# A minibinder against a bacterial DUF4442 protein

The surface covered on this bacterial DUF4442 domain-containing protein is largely helical and nonpolar, with polar residues at its rim and a strand along one side. An 86-residue minibinder lies across it.

Target sequence: MNQYLKMFEQMGPEGFSAGVAQLAPYFSTIDPLVTEIRPGYCEAVLKNQKKVHNHLGCIHAIAMCNAAELVGGIATEVSTPDGTRWIPEGMKVEYLVKAKTDLVVKCEAEDIDFTQTGKIEVPVAAYNDEGVKCFTALITMNVKKE

Starting binder: GERSFFRLTEDEARRALRDAFREYGGTDEQADKVFDEFKKHAESDEVEEKFQEVMRKQSHNGLFSDALKKFLFYIFYFLYMVAKDR

Predicted starting complex, target first:
């Protein structure tokens, strides 16, 4: 079992998310709550709160990018084989609907082959409280053998 | 190449634990004592109970609430586990 899957099972969402936030100061700026991790999947809540708002009171575009990198990064980490590493090299994003509620941010990558080396594209999407997709990202991850 | 944020040395994990203690009113010395005493026991079923006991001894006049001690336990556990397996 991947180490981070084991840690998530032992610590639960709040404990694991607190650890991530302490380790990664920029990820902490969105107060992430990681709610689910499994091979090829990660889910977190991006809370609708003033400190992540733009000047119009919507969740800021960069806050959504922050959450996408976190969720996509965790999904990649728990899906890549032992003896490999990965580096994010870019991200293409689209802003589809103004984000005015908490968002559920999901990386659905169960059909992606993380055993290949080289560049893979990891998809992330964020959904409002009505299930409407507000944001998408495709993260380019470069997977290398150690 | 850039390192993943999920990779730490033991010294980096210790520094991060110091930051957590300072954020909530503790000291580097308290964090170091906790880190040194618990790295031997991090995978024990009793690690949380032992952590709470040490925190009680180092928390003069109830500086750390029960909730804060549990939060700091999670921080220690996360950081140490990230550091030990790479």

At the outset, the binder's fourth helix rests on the target's N-terminal helices, with binder Phe78 among target Met7, Val20 and Leu23. The binder's N-terminal loop reaches target Tyr4, Leu23 and Phe27.

All structures and binding outcomes here are predictions, with no affinity measurements behind them. Each candidate carries mutations in the binder and is compared with its parent, the best design so far.

## 1. Positions 5 and 74

With phenylalanine 5 to tyrosine and tyrosine 74 to tryptophan, the candidate ranks level with the parent, and neither mutation is kept. The pose shifts. The binder's Tyr5 leaves target Phe27, hydrogen-bonds to Glu69 and pairs with the backbone of Trp86. Its Trp74 trades target Gly15 for Met7 and Gln10, while neighbouring helix residues lose contact with Met11 and Ala18. Gains and losses may cancel.

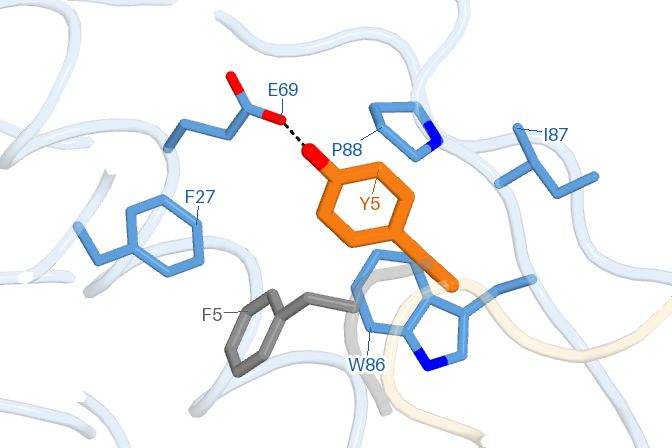
Phenylalanine 5 to tyrosine near target Phe27, Glu69 and Trp86, with the old binder laid onto the new pose (old side chain gray, new orange, target residues blue). The close-ups each come from a single predicted structure, whose polar contacts are dashed; the description keeps to bonds found in a majority of the models.

## 2. Positions 74, 75 and 78

Tyrosine 74 to histidine, isoleucine 75 to histidine and phenylalanine 78 to tyrosine together rank far lower. No reliable placement is found. In the parent, these helix residues cover target Met7, Met11, Ala18, Val20 and Leu23, so the added polar groups probably suit that greasy surface poorly.

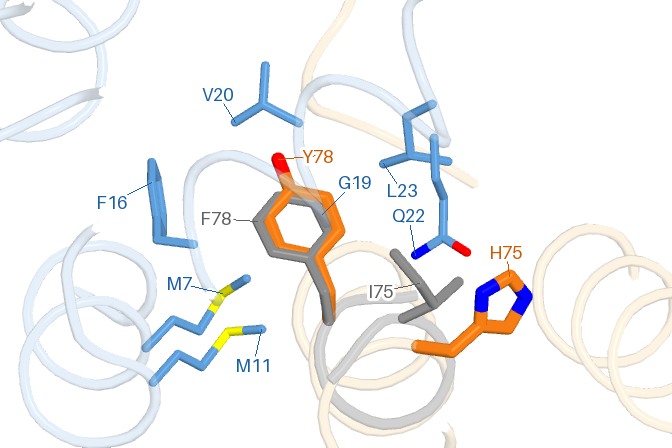
Phenylalanine 78 to tyrosine and isoleucine 75 to histidine, with target Met7, Val20, Gln22 and Leu23.

## 3. Positions 5 and 71

Combining phenylalanine 5 to tyrosine with phenylalanine 71 to arginine improves the modelled interface, and this candidate becomes the parent. The binder's Tyr5 keeps target Phe27 and adds Trp86 and Pro88, while its neighbour Phe6 gains target Gly73 and Trp86. Binder Arg71 touches target Ala18, as phenylalanine did. The broader loop packing is a plausible cause, although the mutations are not tested separately.

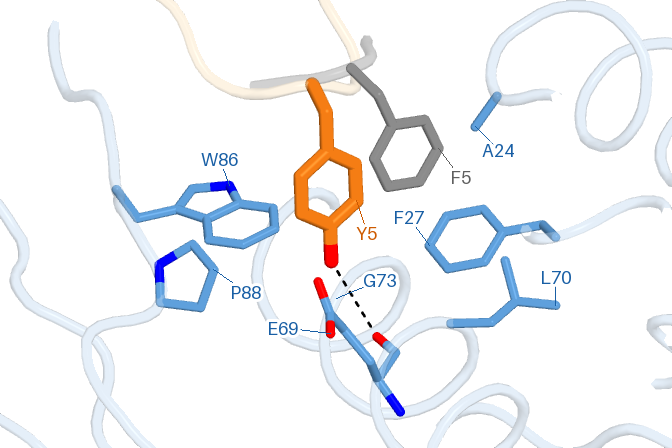
Phenylalanine 5 to tyrosine, with target Phe27, Trp86 and Pro88.

## 4. Positions 2 and 50

The candidate bearing glutamate 2 to arginine and lysine 50 to tyrosine is superior by the score, and both mutations carry forward. Binder Arg2 packs against target Arg85, despite the like charges of that residue and Lys144. Binder Ser4 and Tyr5 gain hydrogen bonds to the backbone of target Trp86, which may outweigh the repulsion. Position 50, in the third helix, has no lasting target contact before or after.

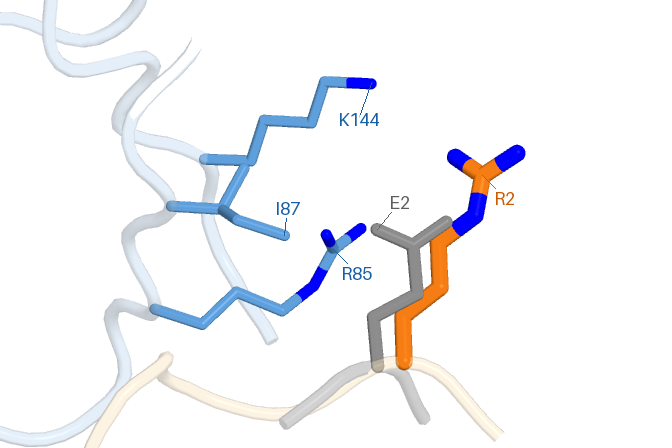
Glutamate 2 to arginine, with target Arg85, Ile87 and Lys144.

## 5. Positions 5 and 7

After tyrosine 5 to proline and arginine 7 to glycine, the modelled interaction gets much weaker. The parent's Tyr5 hydrogen-bonds to target Glu69 and the Trp86 backbone; proline, with neither a hydroxyl nor a backbone NH, retains only packing against Trp86. Glycine forfeits the salt bridge from binder Arg7 to target Glu77. Either loss could loosen the loop.

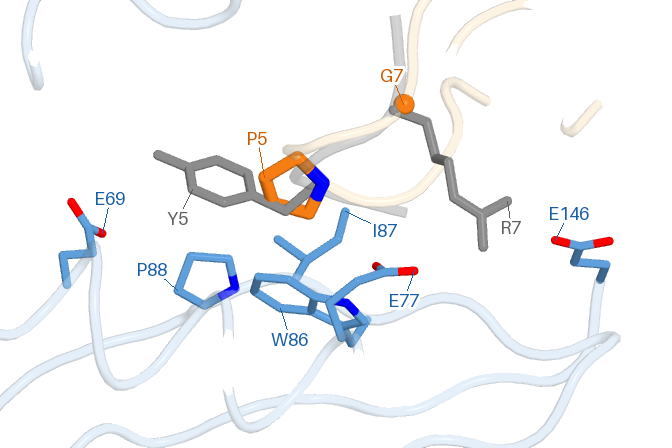
Tyrosine 5 to proline and arginine 7 to glycine, with target Glu69, Glu77 and Trp86.

## 6. Positions 8, 78 and 79

This candidate has leucine 8 to isoleucine, phenylalanine 78 to histidine and leucine 79 to glutamine, and it is far inferior by the score. Binder Ile8 still meets target Leu23, and position 79 had only grazed target Gln22. The conspicuous change is at binder His78, which loses target Phe16, Gly19 and Val20. A smaller, more polar ring seems to fill this hollow poorly.

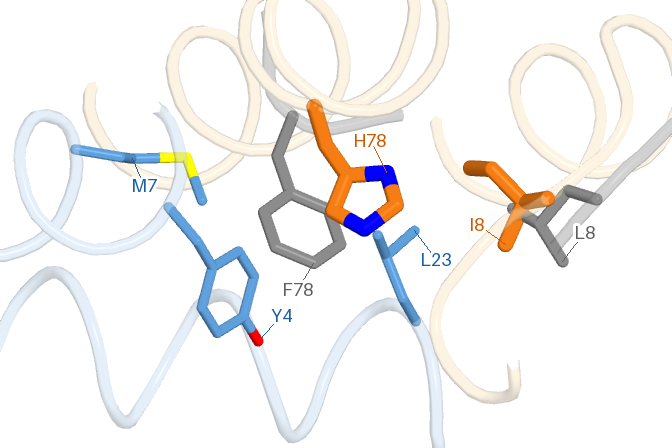
Phenylalanine 78 to histidine and leucine 8 to isoleucine near target Tyr4, Met7 and Leu23, with the old binder laid onto the new pose.

## 7. Positions 78 and 86

Pairing phenylalanine 78 to lysine with arginine 86 to proline makes the modelled interface deteriorate sharply. The binder has no dependable pose. Its terminal Arg86 makes no steady contact in the parent, so suspicion falls on the lysine, which would bring a charge among the target's nonpolar side chains.

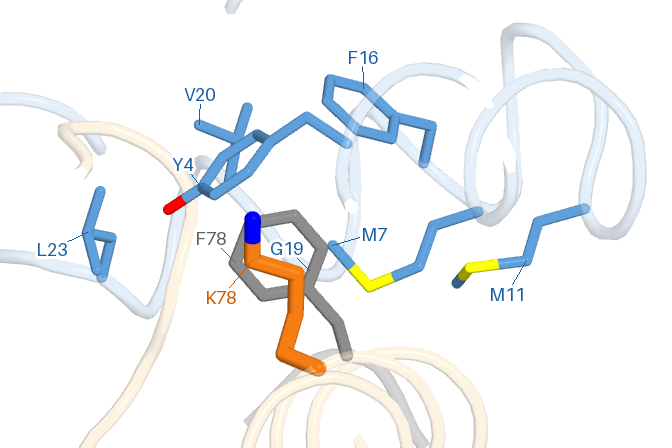
Phenylalanine 78 to lysine, laid onto the parent's pose near target Met7, Val20 and Leu23.

## 8. Positions 7, 75 and 78

Arginine 7 to histidine, isoleucine 75 to lysine and phenylalanine 78 to leucine give a candidate that ranks far lower. Its placement is uncertain. Leucine is nonpolar but may be too small to replace the ring. The other mutations confound that reading: one removes the salt-bridge partner of target Glu77, and the other puts a charge where isoleucine met target Ala18 and Gln22.

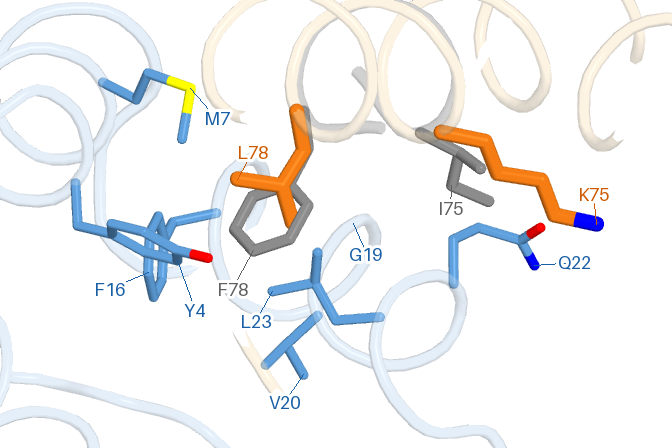
Phenylalanine 78 to leucine and isoleucine 75 to lysine, with target Met7, Val20, Gln22 and Leu23.

## 9. Positions 3, 74 and 78

With arginine 3 to methionine, tyrosine 74 to phenylalanine and phenylalanine 78 to lysine, the modelled interaction becomes far weaker. No credible pose emerges. The parent's Arg3 only brushes the target strand, and phenylalanine preserves the ring that lay on target Met11 and Gly15. Lysine in the nonpolar hollow is again the likeliest cause.

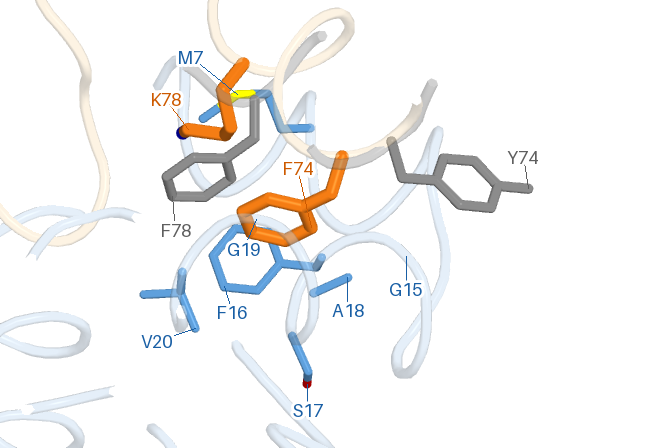
Phenylalanine 78 to lysine and tyrosine 74 to phenylalanine, laid onto the parent's pose near target Met7, Gly15 and Val20.

## 10. Positions 2, 8 and 16

Mutating arginine 2 to lysine, leucine 8 to alanine and alanine 16 to valine lowers the ranking. Binder Lys2 lets go of target Arg85, and the short Ala8 scarcely reaches target Leu23. The loop also loses hydrogen bonds from its Ser4 to target Trp86 and its Tyr5 to target Glu69. New packing by Val16, in the binder's first helix, against target Gln22 and Leu23 apparently cannot compensate.

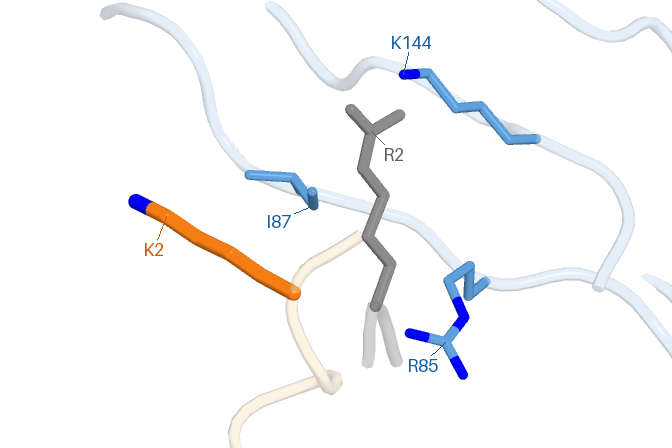
Arginine 2 to lysine, with target Arg85, Ile87 and Lys144.

## 11. Positions 6 and 86

Phenylalanine 6 to methionine, together with arginine 86 to histidine, leaves the ranking essentially unchanged, and the parent stays. Binder Met6 gives up target Phe27 and Leu70 but keeps Tyr4, Leu23, Gly73, Ile74 and Trp86, along with the backbone hydrogen bond to Tyr4. A flexible hydrophobic chain seems an adequate substitute here. Binder position 86 remains unengaged.

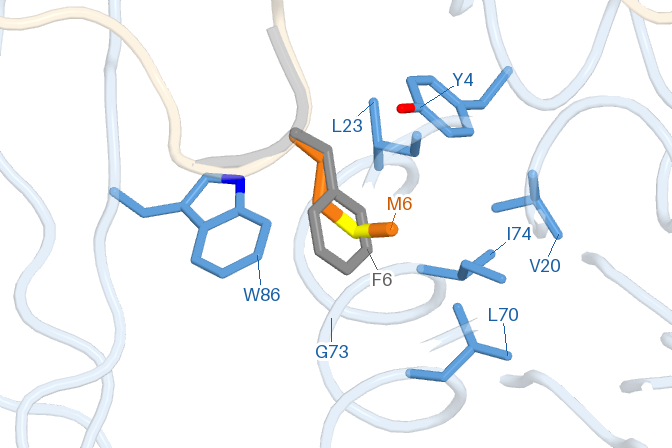
Phenylalanine 6 to methionine, with target Tyr4, Leu23, Ile74 and Trp86.

## 12. Positions 2, 16 and 55

With arginine 2 to glutamate, alanine 16 to leucine and methionine 55 to leucine, the modelled interaction gets stronger, making this the new parent. The restored binder Glu2 packs against target Arg85 without the former like-charge pairing. Binder Leu16 only skims target Gln22 and Leu23, and Leu55 has no steady contact. On the fourth helix, Phe73 gains target Met11 and Tyr74 gains target Ala18, though other contacts lapse. Charge relief may help, but the reverse mutation also accompanied an improvement in candidate 4.

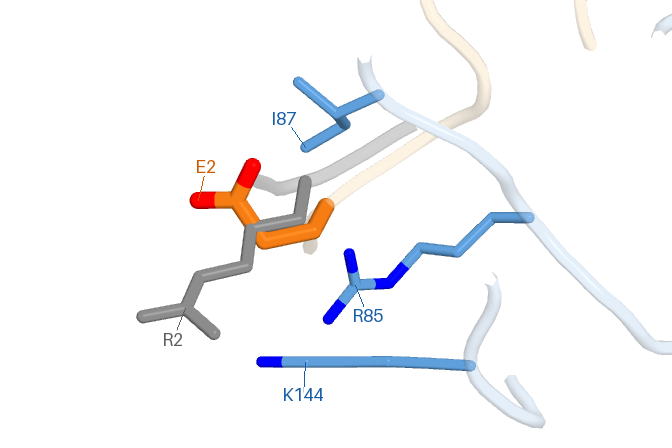
Arginine 2 to glutamate, with target Arg85, Ile87 and Lys144.

## 13. Positions 23, 74 and 85

Glutamate 23 to glutamine, tyrosine 74 to tryptophan and aspartate 85 to alanine make the candidate far inferior by the score. Binder position 23 still just grazes target Gln22, and Ala85 gains target Gln3 and Tyr4. Binder Trp74 keeps target Met11 and Gly15 but loses Ala18, while the loop loses its hydrogen bonds to the backbone of target Trp86. The bulkier ring may disturb how the binder sits.

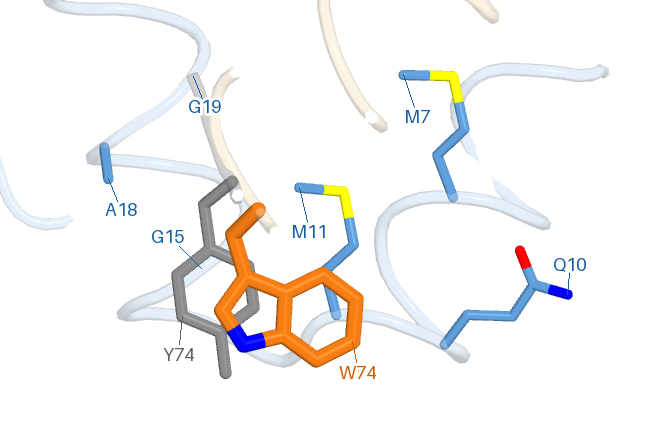
Tyrosine 74 to tryptophan, with target Met11, Gly15 and Ala18.

## 14. Positions 69 and 74

The modelled interface deteriorates greatly with lysine 69 to alanine and tyrosine 74 to tryptophan. Binder position 69 has no steady contact in either form. Binder Trp74 again loses target Ala18, and Ser4 loses its hydrogen bond to target Trp86. Tryptophan is the common suspect, but it was tolerated in candidate 1, where the pose shifted, so its cost seems to depend on context.

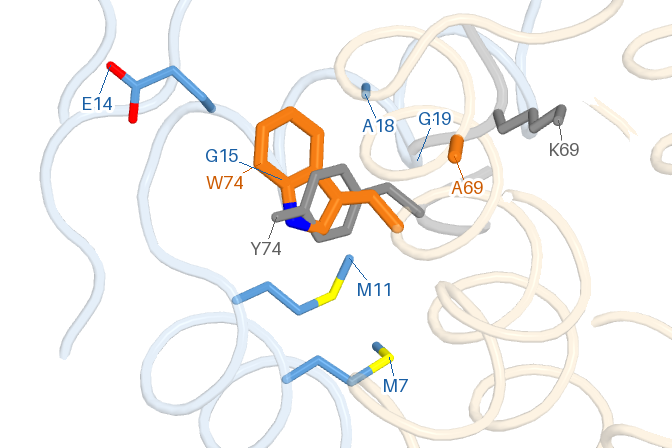
Tyrosine 74 to tryptophan and lysine 69 to alanine, with target Met11, Gly15 and Ala18.

## 15. Positions 7 and 85

The candidate with arginine 7 to serine and aspartate 85 to alanine ranks lower. Short, uncharged serine cannot keep the salt bridge to target Glu77, and binder Ala85 adds only packing against target Gln3. The lost ion pair is a reasonable explanation, though the alanine also appeared in the lower-ranked candidate 13.

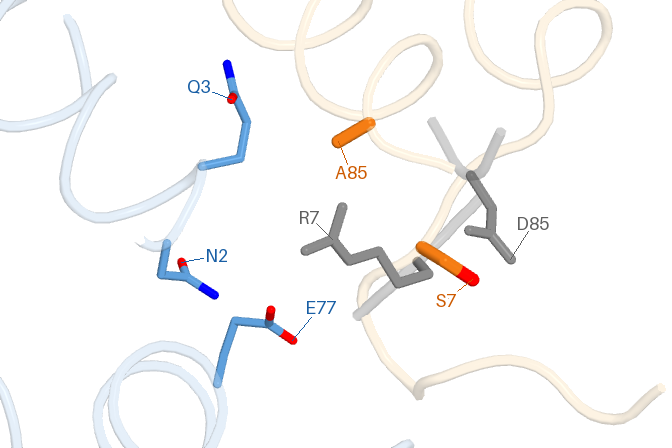
Arginine 7 to serine and aspartate 85 to alanine, with target Asn2, Gln3 and Glu77.

## 16. Positions 8 and 78

Leucine 8 to lysine and phenylalanine 78 to glutamine make the modelled interaction much weaker. No trustworthy pose remains. Both original side chains lie against target Leu23, and charged or polar replacements probably cannot repay the cost of shedding water there.

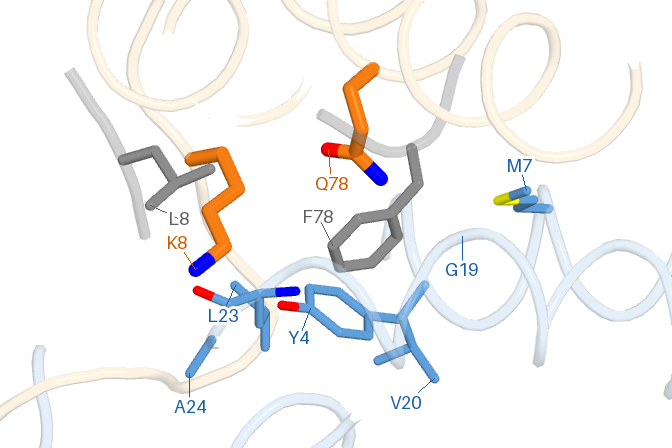
Phenylalanine 78 to glutamine and leucine 8 to lysine, laid onto the parent's pose near target Tyr4, Val20 and Leu23.

## The resulting design and the target's preferences

Candidate 12 is the best overall, ranking far higher than the start, with a confidently predicted interface. It carries phenylalanine 5 to tyrosine, alanine 16 to leucine, lysine 50 to tyrosine, methionine 55 to leucine and phenylalanine 71 to arginine. Contacts do not explain any contribution from positions 50 and 55.

Final binder: GERSYFRLTEDEARRLLRDAFREYGGTDEQADKVFDEFKKHAESDEVEEYFQEVLRKQSHNGLFSDALKKRLFYIFYFLYMVAKDR

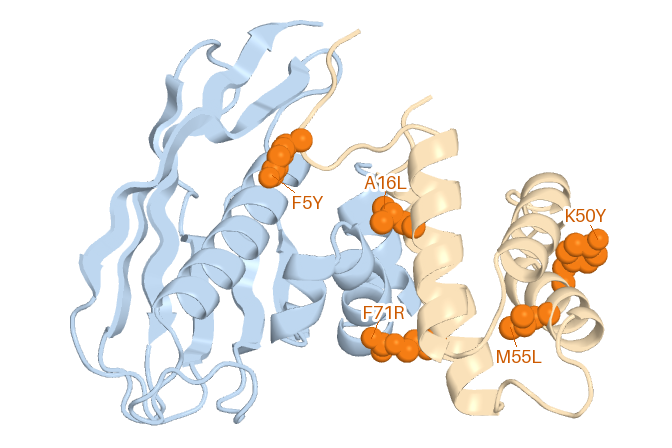
The final complex, with the target pale blue, the binder pale orange and side chains that differ from the start as orange spheres.

Because mutations always come in groups, preferences at single positions are inferences. On the binder's fourth helix, the predictions favor phenylalanine at 78, set among target Tyr4, Met7, Gly19, Val20 and Leu23; every candidate replacing it ranks far lower. They also favor tyrosine at 74, over target Met11, Gly15 and Ala18, and retaining isoleucine at 75.

In the binder's loop, they favor tyrosine at 5 to engage target Glu69 and Trp86, a large hydrophobic residue such as phenylalanine or methionine at 6, arginine at 7 opposite target Glu77, and leucine at 8 against target Leu23. Position 2 shows no consistent charge preference.

The predictions argue against polar or charged side chains on the nonpolar patch, smaller residues at 8 or 78, tryptophan at 74 in this pose, and changes that break the loop's hydrogen bonds to the target strand.